# Substitutions in a minibinder against butyrophilin-like protein 2

The target is the Ig-like V-type domain of human butyrophilin-like protein 2.

Target sequence: FRVIGPAHPILAGVGEDALLTCQLLPKRTTMHVEVRWYRSEPSTPVFVHRDGVEVTEMQMEEYRGWVEWIENGIAKGNVALKIHNIQPSDNGQYWCHFQDGNYCGETSLLLK

Starting binder: SMSSLDYQLFQVASVIDIADLIEAGVDEEDIAYLESAESPEEFFNQLREIREKARENMSDEQREDLIEDLREQGDKFSEKIIEILQQ

Modelled complex:
């Protein structure tokens, strides 16, 4: 499978919320897929969703309580993460990574 | 003027629309064309051109299935996305 995201930077002003999205190709109605959102290292993710639940042990401390997973995404194969109350330090590149057994895919997004 | 939330919702709709276009068989040259856009305005105009080109090849069933899935979710993001996709 492939992963795509927005072709252009996501724009959010300081104090606004930012909505980050990624899309699987082909679209899938159900799958047991781990989703990680990360900035620098996959081992220190901003958010992890696995087997229908949030996995908080690996998440960066500074993002706990500031990010929201959009349940079931917005459309089939879509995943979305809302980051609340954007600060200048939140500007930059994010990755969304999907793991389905031995198969994985990822893409990057830019928040400005 | 367009708010940043409206712009972000347009971006989400465009990702979903590109996924539909790829499944409808839009070729790699059209996707590369779209990815070469230097501004959001240019991107949205190029997307509209490609969508119109592909309209004859895209089944009404694919489009209706997407809209029905969004309606079943029923949240305010899904409703705004439907509005954008129906333009």

Every structure and every shift in binding described here is computed, not measured.

## Mutant 1

The substitution p.Asp6Glu lengthens a helix 1 residue that has no steady target contact. The model suggests that affinity ends up higher than before, so this becomes the incumbent. Glu6 makes no lasting contact either, so the effect is probably indirect. Among other shifts, binder Ile16 gains target Asn78, while binder Leu70 and Gln73 release target Ile74.

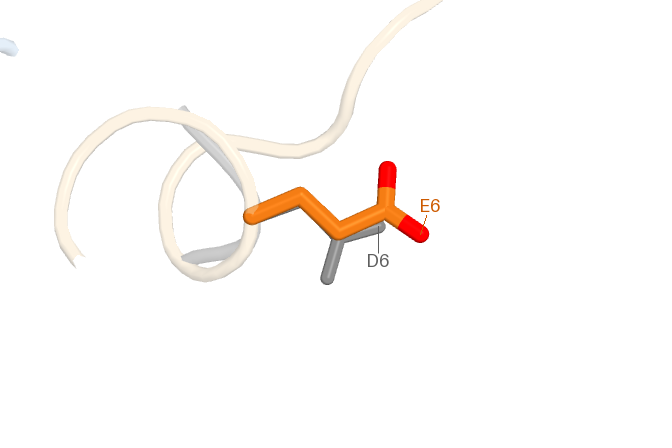
Binder p.Asp6Glu, old side chain gray and new orange, with no target residue (otherwise blue) near enough to draw. In every panel, a dashed line is a polar contact in that particular model; the text goes by what most predictions agree on, which may be fewer bonds.

## Mutant 2

In p.Glu6Asp + p.Phe44Met + p.Gln73Arg, none of the replaced residues consistently touches the target. Predicted binding drops sharply, and the binder cannot be placed reliably. Reverting Glu6 may contribute, but the contacts do not explain so large a loss.

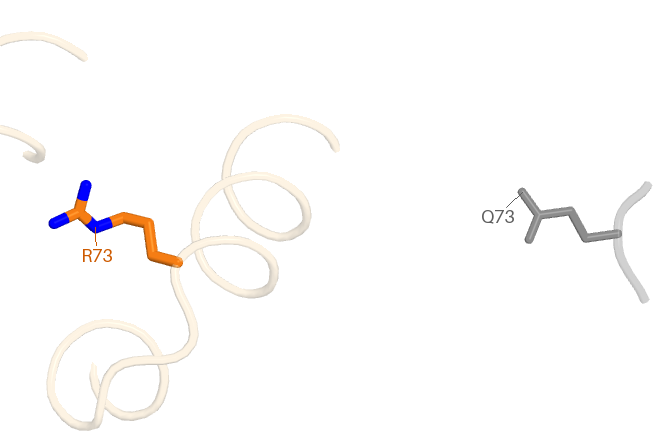
Binder p.Gln73Arg on the incumbent's pose, with no target residue in range.

## Mutant 3

Next, p.Glu56Lys reverses a helix 3 charge that has no stable partner on the target. The computed verdict is an impaired binder. Its placement is uncertain, and the contacts offer no explanation.

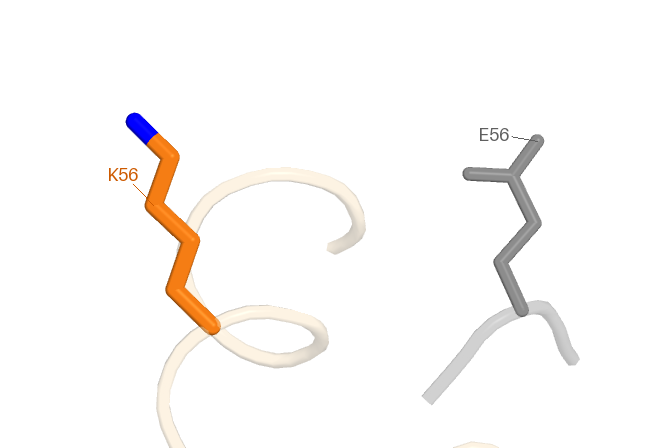
Binder p.Glu56Lys on the incumbent's pose, with no target residue nearby.

## Mutant 4

Here we have p.Gln11Ser + p.Val15Thr + p.Ser36Thr. Binder Gln11 lies against target Pro6 and Ile10 and hydrogen-bonds to the His8 and Pro9 backbone. Binder Val15 nestles among target Ile4, Gly5, Pro6 and Gln23, while Ser36 grazes target His8.

As modeled, the combination appears to impair binding severely, leaving no dependable pose. Serine is probably too short for those hydrogen bonds, and threonine may bury a hydroxyl unfavorably.

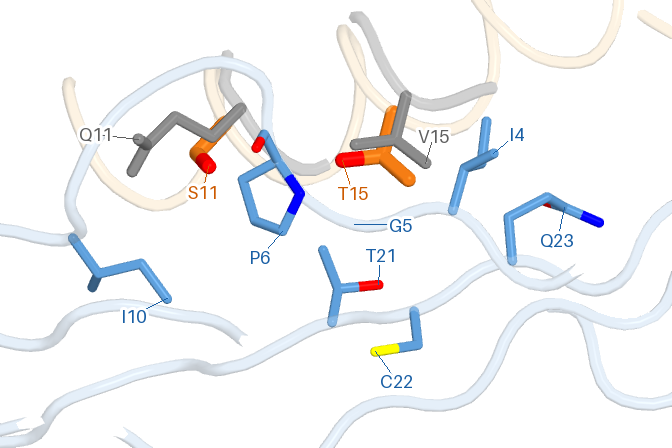
Binder p.Gln11Ser + p.Val15Thr with target Ile4, Gly5, Pro6, Ile10 and Gln23.

## Mutant 5

The pair p.Ile16Trp + p.Glu23Val alters helix 1. Ile16 contacts target Ala75 and Asn78; Glu23 rests on target Leu25, Pro26 and Lys27, hydrogen-bonding to the lysine's backbone. With both substitutions in place, predicted binding is far weaker than the incumbent's. No convincing complex forms, perhaps because tryptophan crowds its site or valine cannot reach the target loop.

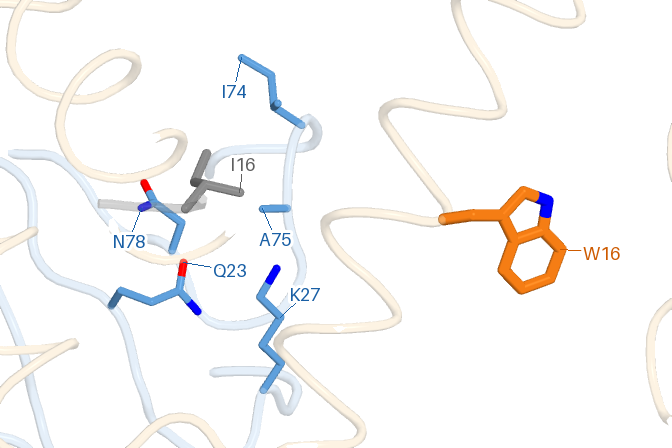
Binder p.Ile16Trp on the incumbent's pose, beside target Ile74, Ala75 and Asn78.

## Mutant 6

Now take p.Ile22Glu + p.Glu23Tyr + p.Glu35Gln. Ile22 touches target Leu25, Glu23 holds target Leu25 through Lys27, and Glu35 meets target Ala7 and makes a backbone hydrogen bond to target His8. The model suggests higher affinity, and all three substitutions carry forward.

Glu22 only brushes target Leu25 and Pro26, Tyr23 leans on target Lys27, and Gln35 meets target Ile4. Binder Ser36 and Glu38 now engage target His8, and binder Asp69 forms a salt bridge with target Lys27. These gains plausibly outweigh some packing lost at binder Gln8 and Ile16, though no single substitution can be credited.

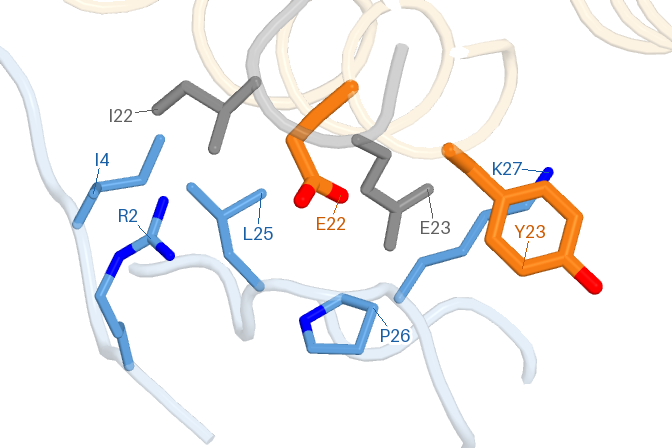
Binder p.Ile22Glu + p.Glu23Tyr with target Leu25, Pro26 and Lys27.

## Mutant 7

The single substitution p.Asp20Ala replaces a helix 1 residue salt-bridged to target Lys27. Binding falls steeply, per the model, and no trustworthy pose remains. Since nothing else changes, the loss belongs to this position, most likely because alanine cannot pair with the lysine's charge.

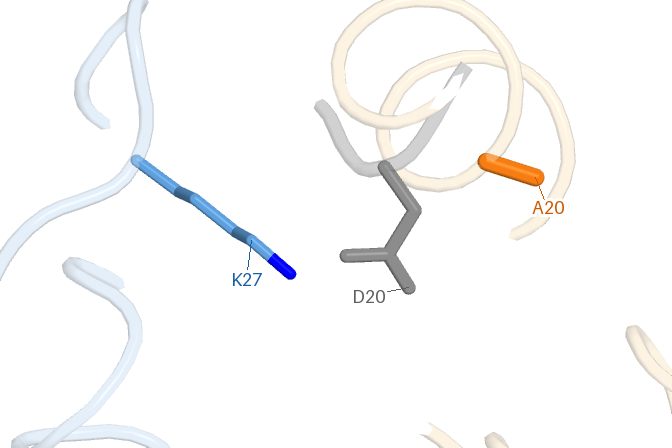
Binder p.Asp20Ala on the incumbent's pose, opposite target Lys27.

## Mutant 8

Before p.Ile18Met + p.Glu22Gly + p.Glu72Val, Ile18 sits against target Ile4, Glu22 skims target Leu25 and Pro26, and Glu72 pairs with target Lys76. The predicted verdict is a badly impaired binder with no settled position. Valine cannot keep the salt bridge, and glycine may loosen helix 1.

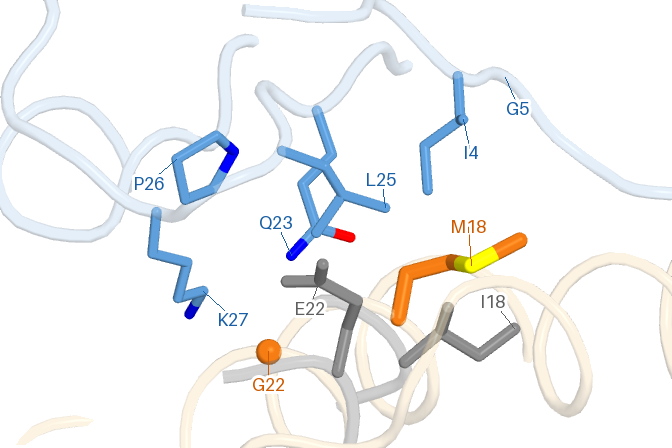
Binder p.Ile18Met + p.Glu22Gly near target Ile4, Leu25 and Pro26.

## Mutant 9

Consider p.Gln8Ile + p.Glu38Tyr. Gln8 contacts target Ile10 and hydrogen-bonds to the target backbone at Leu11, Asp17 and Leu19; Glu38, in a loop, rests on target His8. The modeled pair appears to weaken binding greatly, with no credible docking. Isoleucine's side chain cannot make hydrogen bonds, a likely cause, although the tyrosine may contribute.

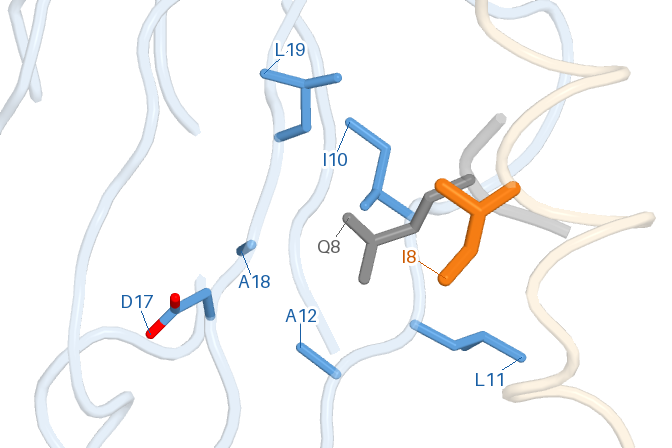
Binder p.Gln8Ile among target Ile10, Leu11, Asp17 and Leu19.

## Mutant 10

For p.Tyr7Asn + p.Tyr23Glu + p.Lys76Glu, the existing contacts are Tyr7 on target Leu11 and Tyr23 on target Lys27; the binder's own Lys76 has no steady partner. With these in place, expected binding is much weaker than the incumbent's. The pose is unresolved, possibly through lost aromatic packing, though earlier incumbents tolerate Glu23.

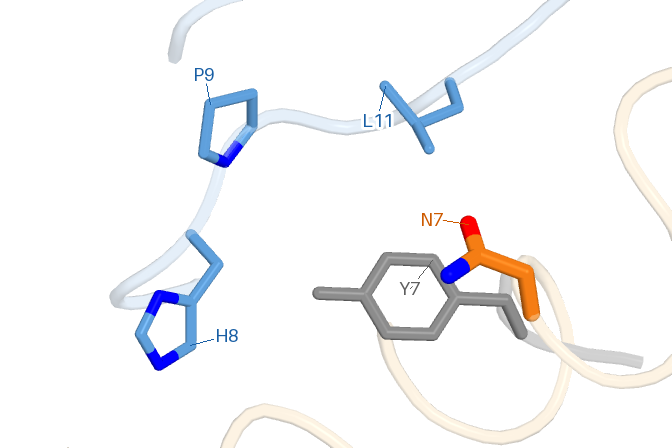
Binder p.Tyr7Asn beside target His8, Pro9 and Leu11.

## Mutant 11

In p.Asp20Asn + p.Asp69Met, each original aspartate is salt-bridged to target Lys27. The model suggests far lower affinity and gives no reliable arrangement. Asparagine keeps roughly aspartate's shape, hinting that charge matters at position 20, but the methionine confounds that reading.

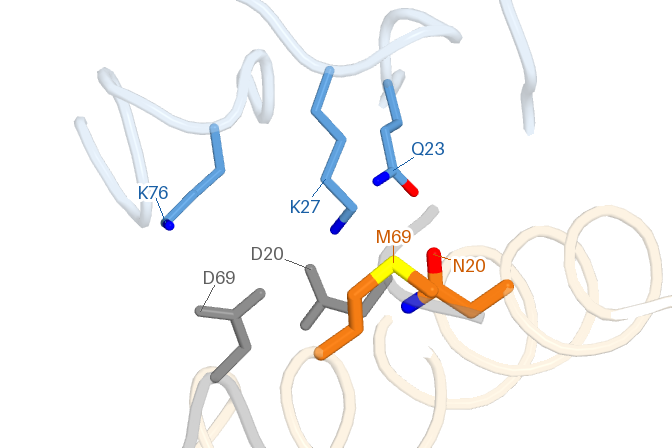
Binder p.Asp20Asn + p.Asp69Met with target Gln23, Lys27 and Lys76.

## Mutant 12

The set p.Gln8Trp + p.Val15Leu + p.Asp20Trp enlarges three helix 1 residues. Gln8 bonds to target backbone, Val15 fits among target Ile4, Gly5, Pro6, Thr21 and Gln23, and Asp20 pairs with target Lys27. Computed binding plunges, and the complex is poorly defined. Lost polar contacts and crowding are both plausible causes.

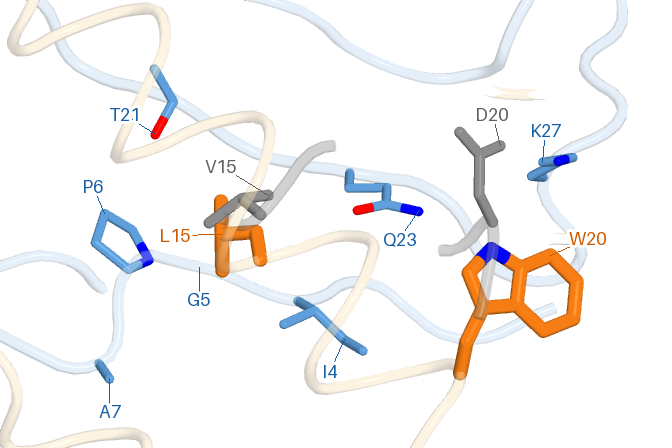
Binder p.Val15Leu + p.Asp20Trp with target Ile4, Pro6, Thr21, Gln23 and Lys27.

## Mutant 13

Next comes p.Glu22Arg + p.Asp69Glu. Glu22 lightly touches target Leu25 and Pro26, and Asp69 reaches from helix 4 to target Lys27. The model's verdict is a heavily impaired binder without a clear pose. Arginine may be repelled by target Arg2, or the longer glutamate may misalign the salt bridge.

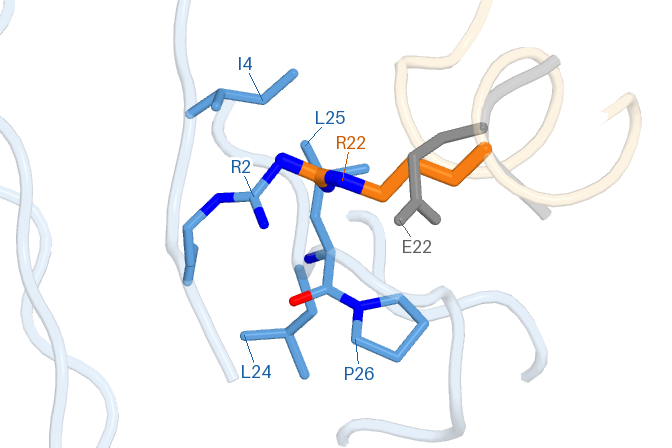
Binder p.Glu22Arg on the incumbent's pose, near target Arg2, Leu25 and Pro26.

## Mutant 14

Ahead of p.Tyr7Arg + p.Gln46Arg + p.Asp69Gln, Tyr7 covers target Leu11, Gln46 has no regular contact, and Asp69 pairs with target Lys27. In the model, this set appears to damage binding severely, leaving the placement in doubt. Each substitution makes the binder more positive, which may suit a site bearing lysines poorly.

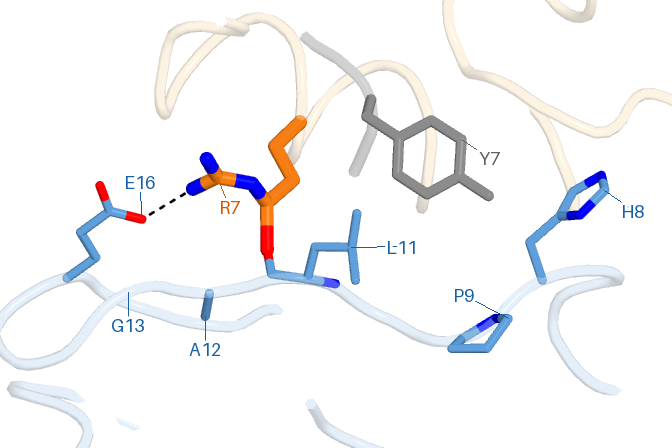
Binder p.Tyr7Arg near target Pro9, Leu11 and Glu16.

## Mutant 15

The pair p.Gln11Ser + p.Asp17Leu changes the glutamine bonded to the target's His8 and Pro9 backbone, plus an aspartate without steady contacts. With both in place, predicted binding is far weaker than the incumbent's.

Ser11 still touches target Pro6 but loses target Ile10 and the hydrogen bonds, and binder Ile16, Tyr23 and Gln35 lose their packing despite some gains elsewhere. Together with mutant 4, this suggests that glutamine's reach matters, although serine is never tested alone.

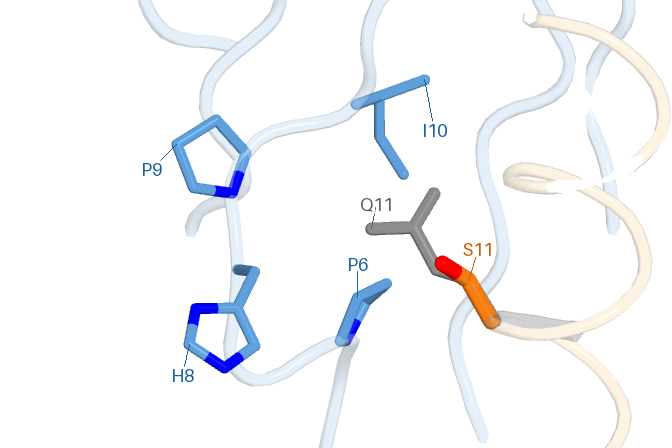
Binder p.Gln11Ser with target Pro6, His8, Pro9 and Ile10.

## Mutant 16

In p.Ile16Arg + p.Lys76Pro, the outgoing Ile16 contacts target Asn78, while binder Lys76, in helix 5, has no persistent contact. The model suggests higher affinity, making this the incumbent.

Arg16 keeps target Asn78, and Pro76 makes no steady contact. Binder Gln8 regains target Ala18, and binder Asp69 adds a salt bridge to target Lys76. A subtle repositioning may be responsible, but the two substitutions cannot be separated.

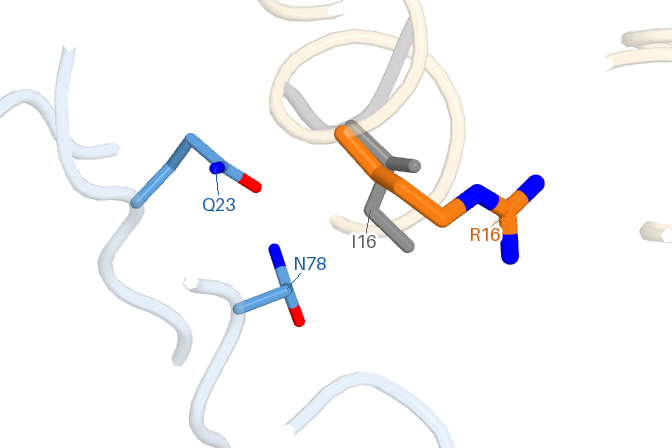
Binder p.Ile16Arg beside target Gln23 and Asn78.

## Mutant 17

For p.Leu9Asp + p.Ala37Tyr + p.Glu38Ile, Leu9 initially grazes target Leu19, while Ala37 brushes target His8 and Glu38 lies against it. Predicted binding drops a long way, with no secure pose. Aspartate may disturb helix 1, or the altered loop may fit target His8 poorly.

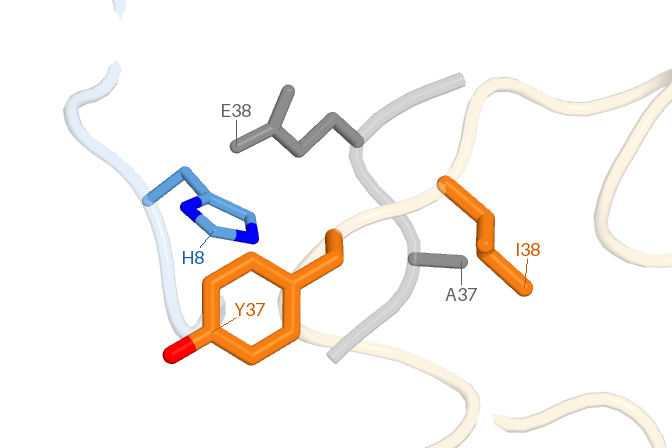
Binder p.Ala37Tyr + p.Glu38Ile on the incumbent's pose, beside target His8.

## Mutant 18

Here the set is p.Arg16His + p.Ser36Phe + p.Asp69Asn. Arg16 touches target Asn78, Ser36 makes a backbone hydrogen bond to target His8, and Asp69 bridges target Lys27 and Lys76. The computed verdict is a greatly impaired binder of uncertain orientation. Neutralizing Asp69 probably contributes, though either new ring could also interfere.

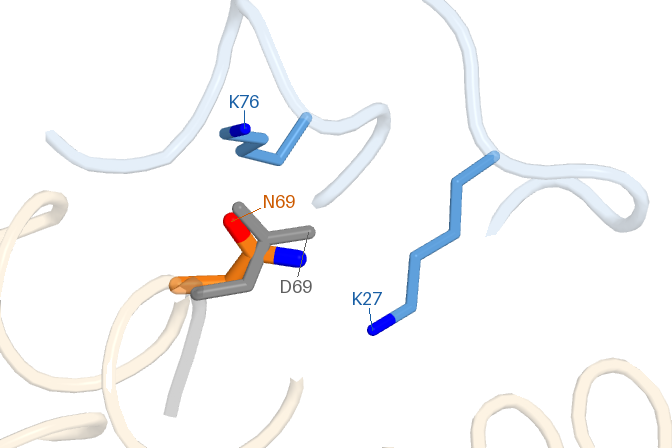
Binder p.Asp69Asn with target Lys27 and Lys76.

## The best design and what the target wants

Mutant 16 is the best overall, predicted to bind far better than the start. It carries p.Asp6Glu + p.Ile16Arg + p.Ile22Glu + p.Glu23Tyr + p.Glu35Gln + p.Lys76Pro.

Final binder: SMSSLEYQLFQVASVRDIADLEYAGVDEEDIAYLQSAESPEEFFNQLREIREKARENMSDEQREDLIEDLREQGDPFSEKIIEILQQ

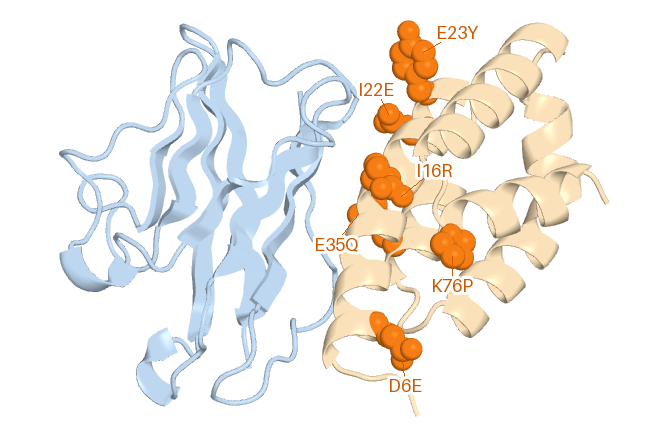
The final complex, target pale blue and binder pale orange, with side chains that differ from the start as orange spheres.

The predictions favor an interface carried by helix 1, with glutamines at binder positions 8 and 11 reaching target backbone and compact valines at 12 and 15 lying against the target's strands. Binder Ser4 hydrogen-bonds to target Glu16, Arg16 meets target Asn78, and Tyr23 covers target Lys27. Beyond that helix, Gln35 contacts target Ile4, while Ser36 and Glu38 hold target His8.

They also favor acidic side chains facing the target's lysines: binder Asp20 for Lys27, Glu72 for Lys76, and Asp69 between them. The case for Asp20 is clearest, because it rests on a single substitution. The other interface preferences are inferred from contacts and combined changes.

The predictions argue against neutralizing those acids, shortening Gln11, making position 8 hydrophobic or putting a ring at position 16. Even conservative swaps at Val15 and Asp69 appear only in mutants predicted to bind much worse. Residues without steady contacts deserve care too, since p.Asp6Glu alone raises predicted affinity and p.Glu56Lys alone lowers it.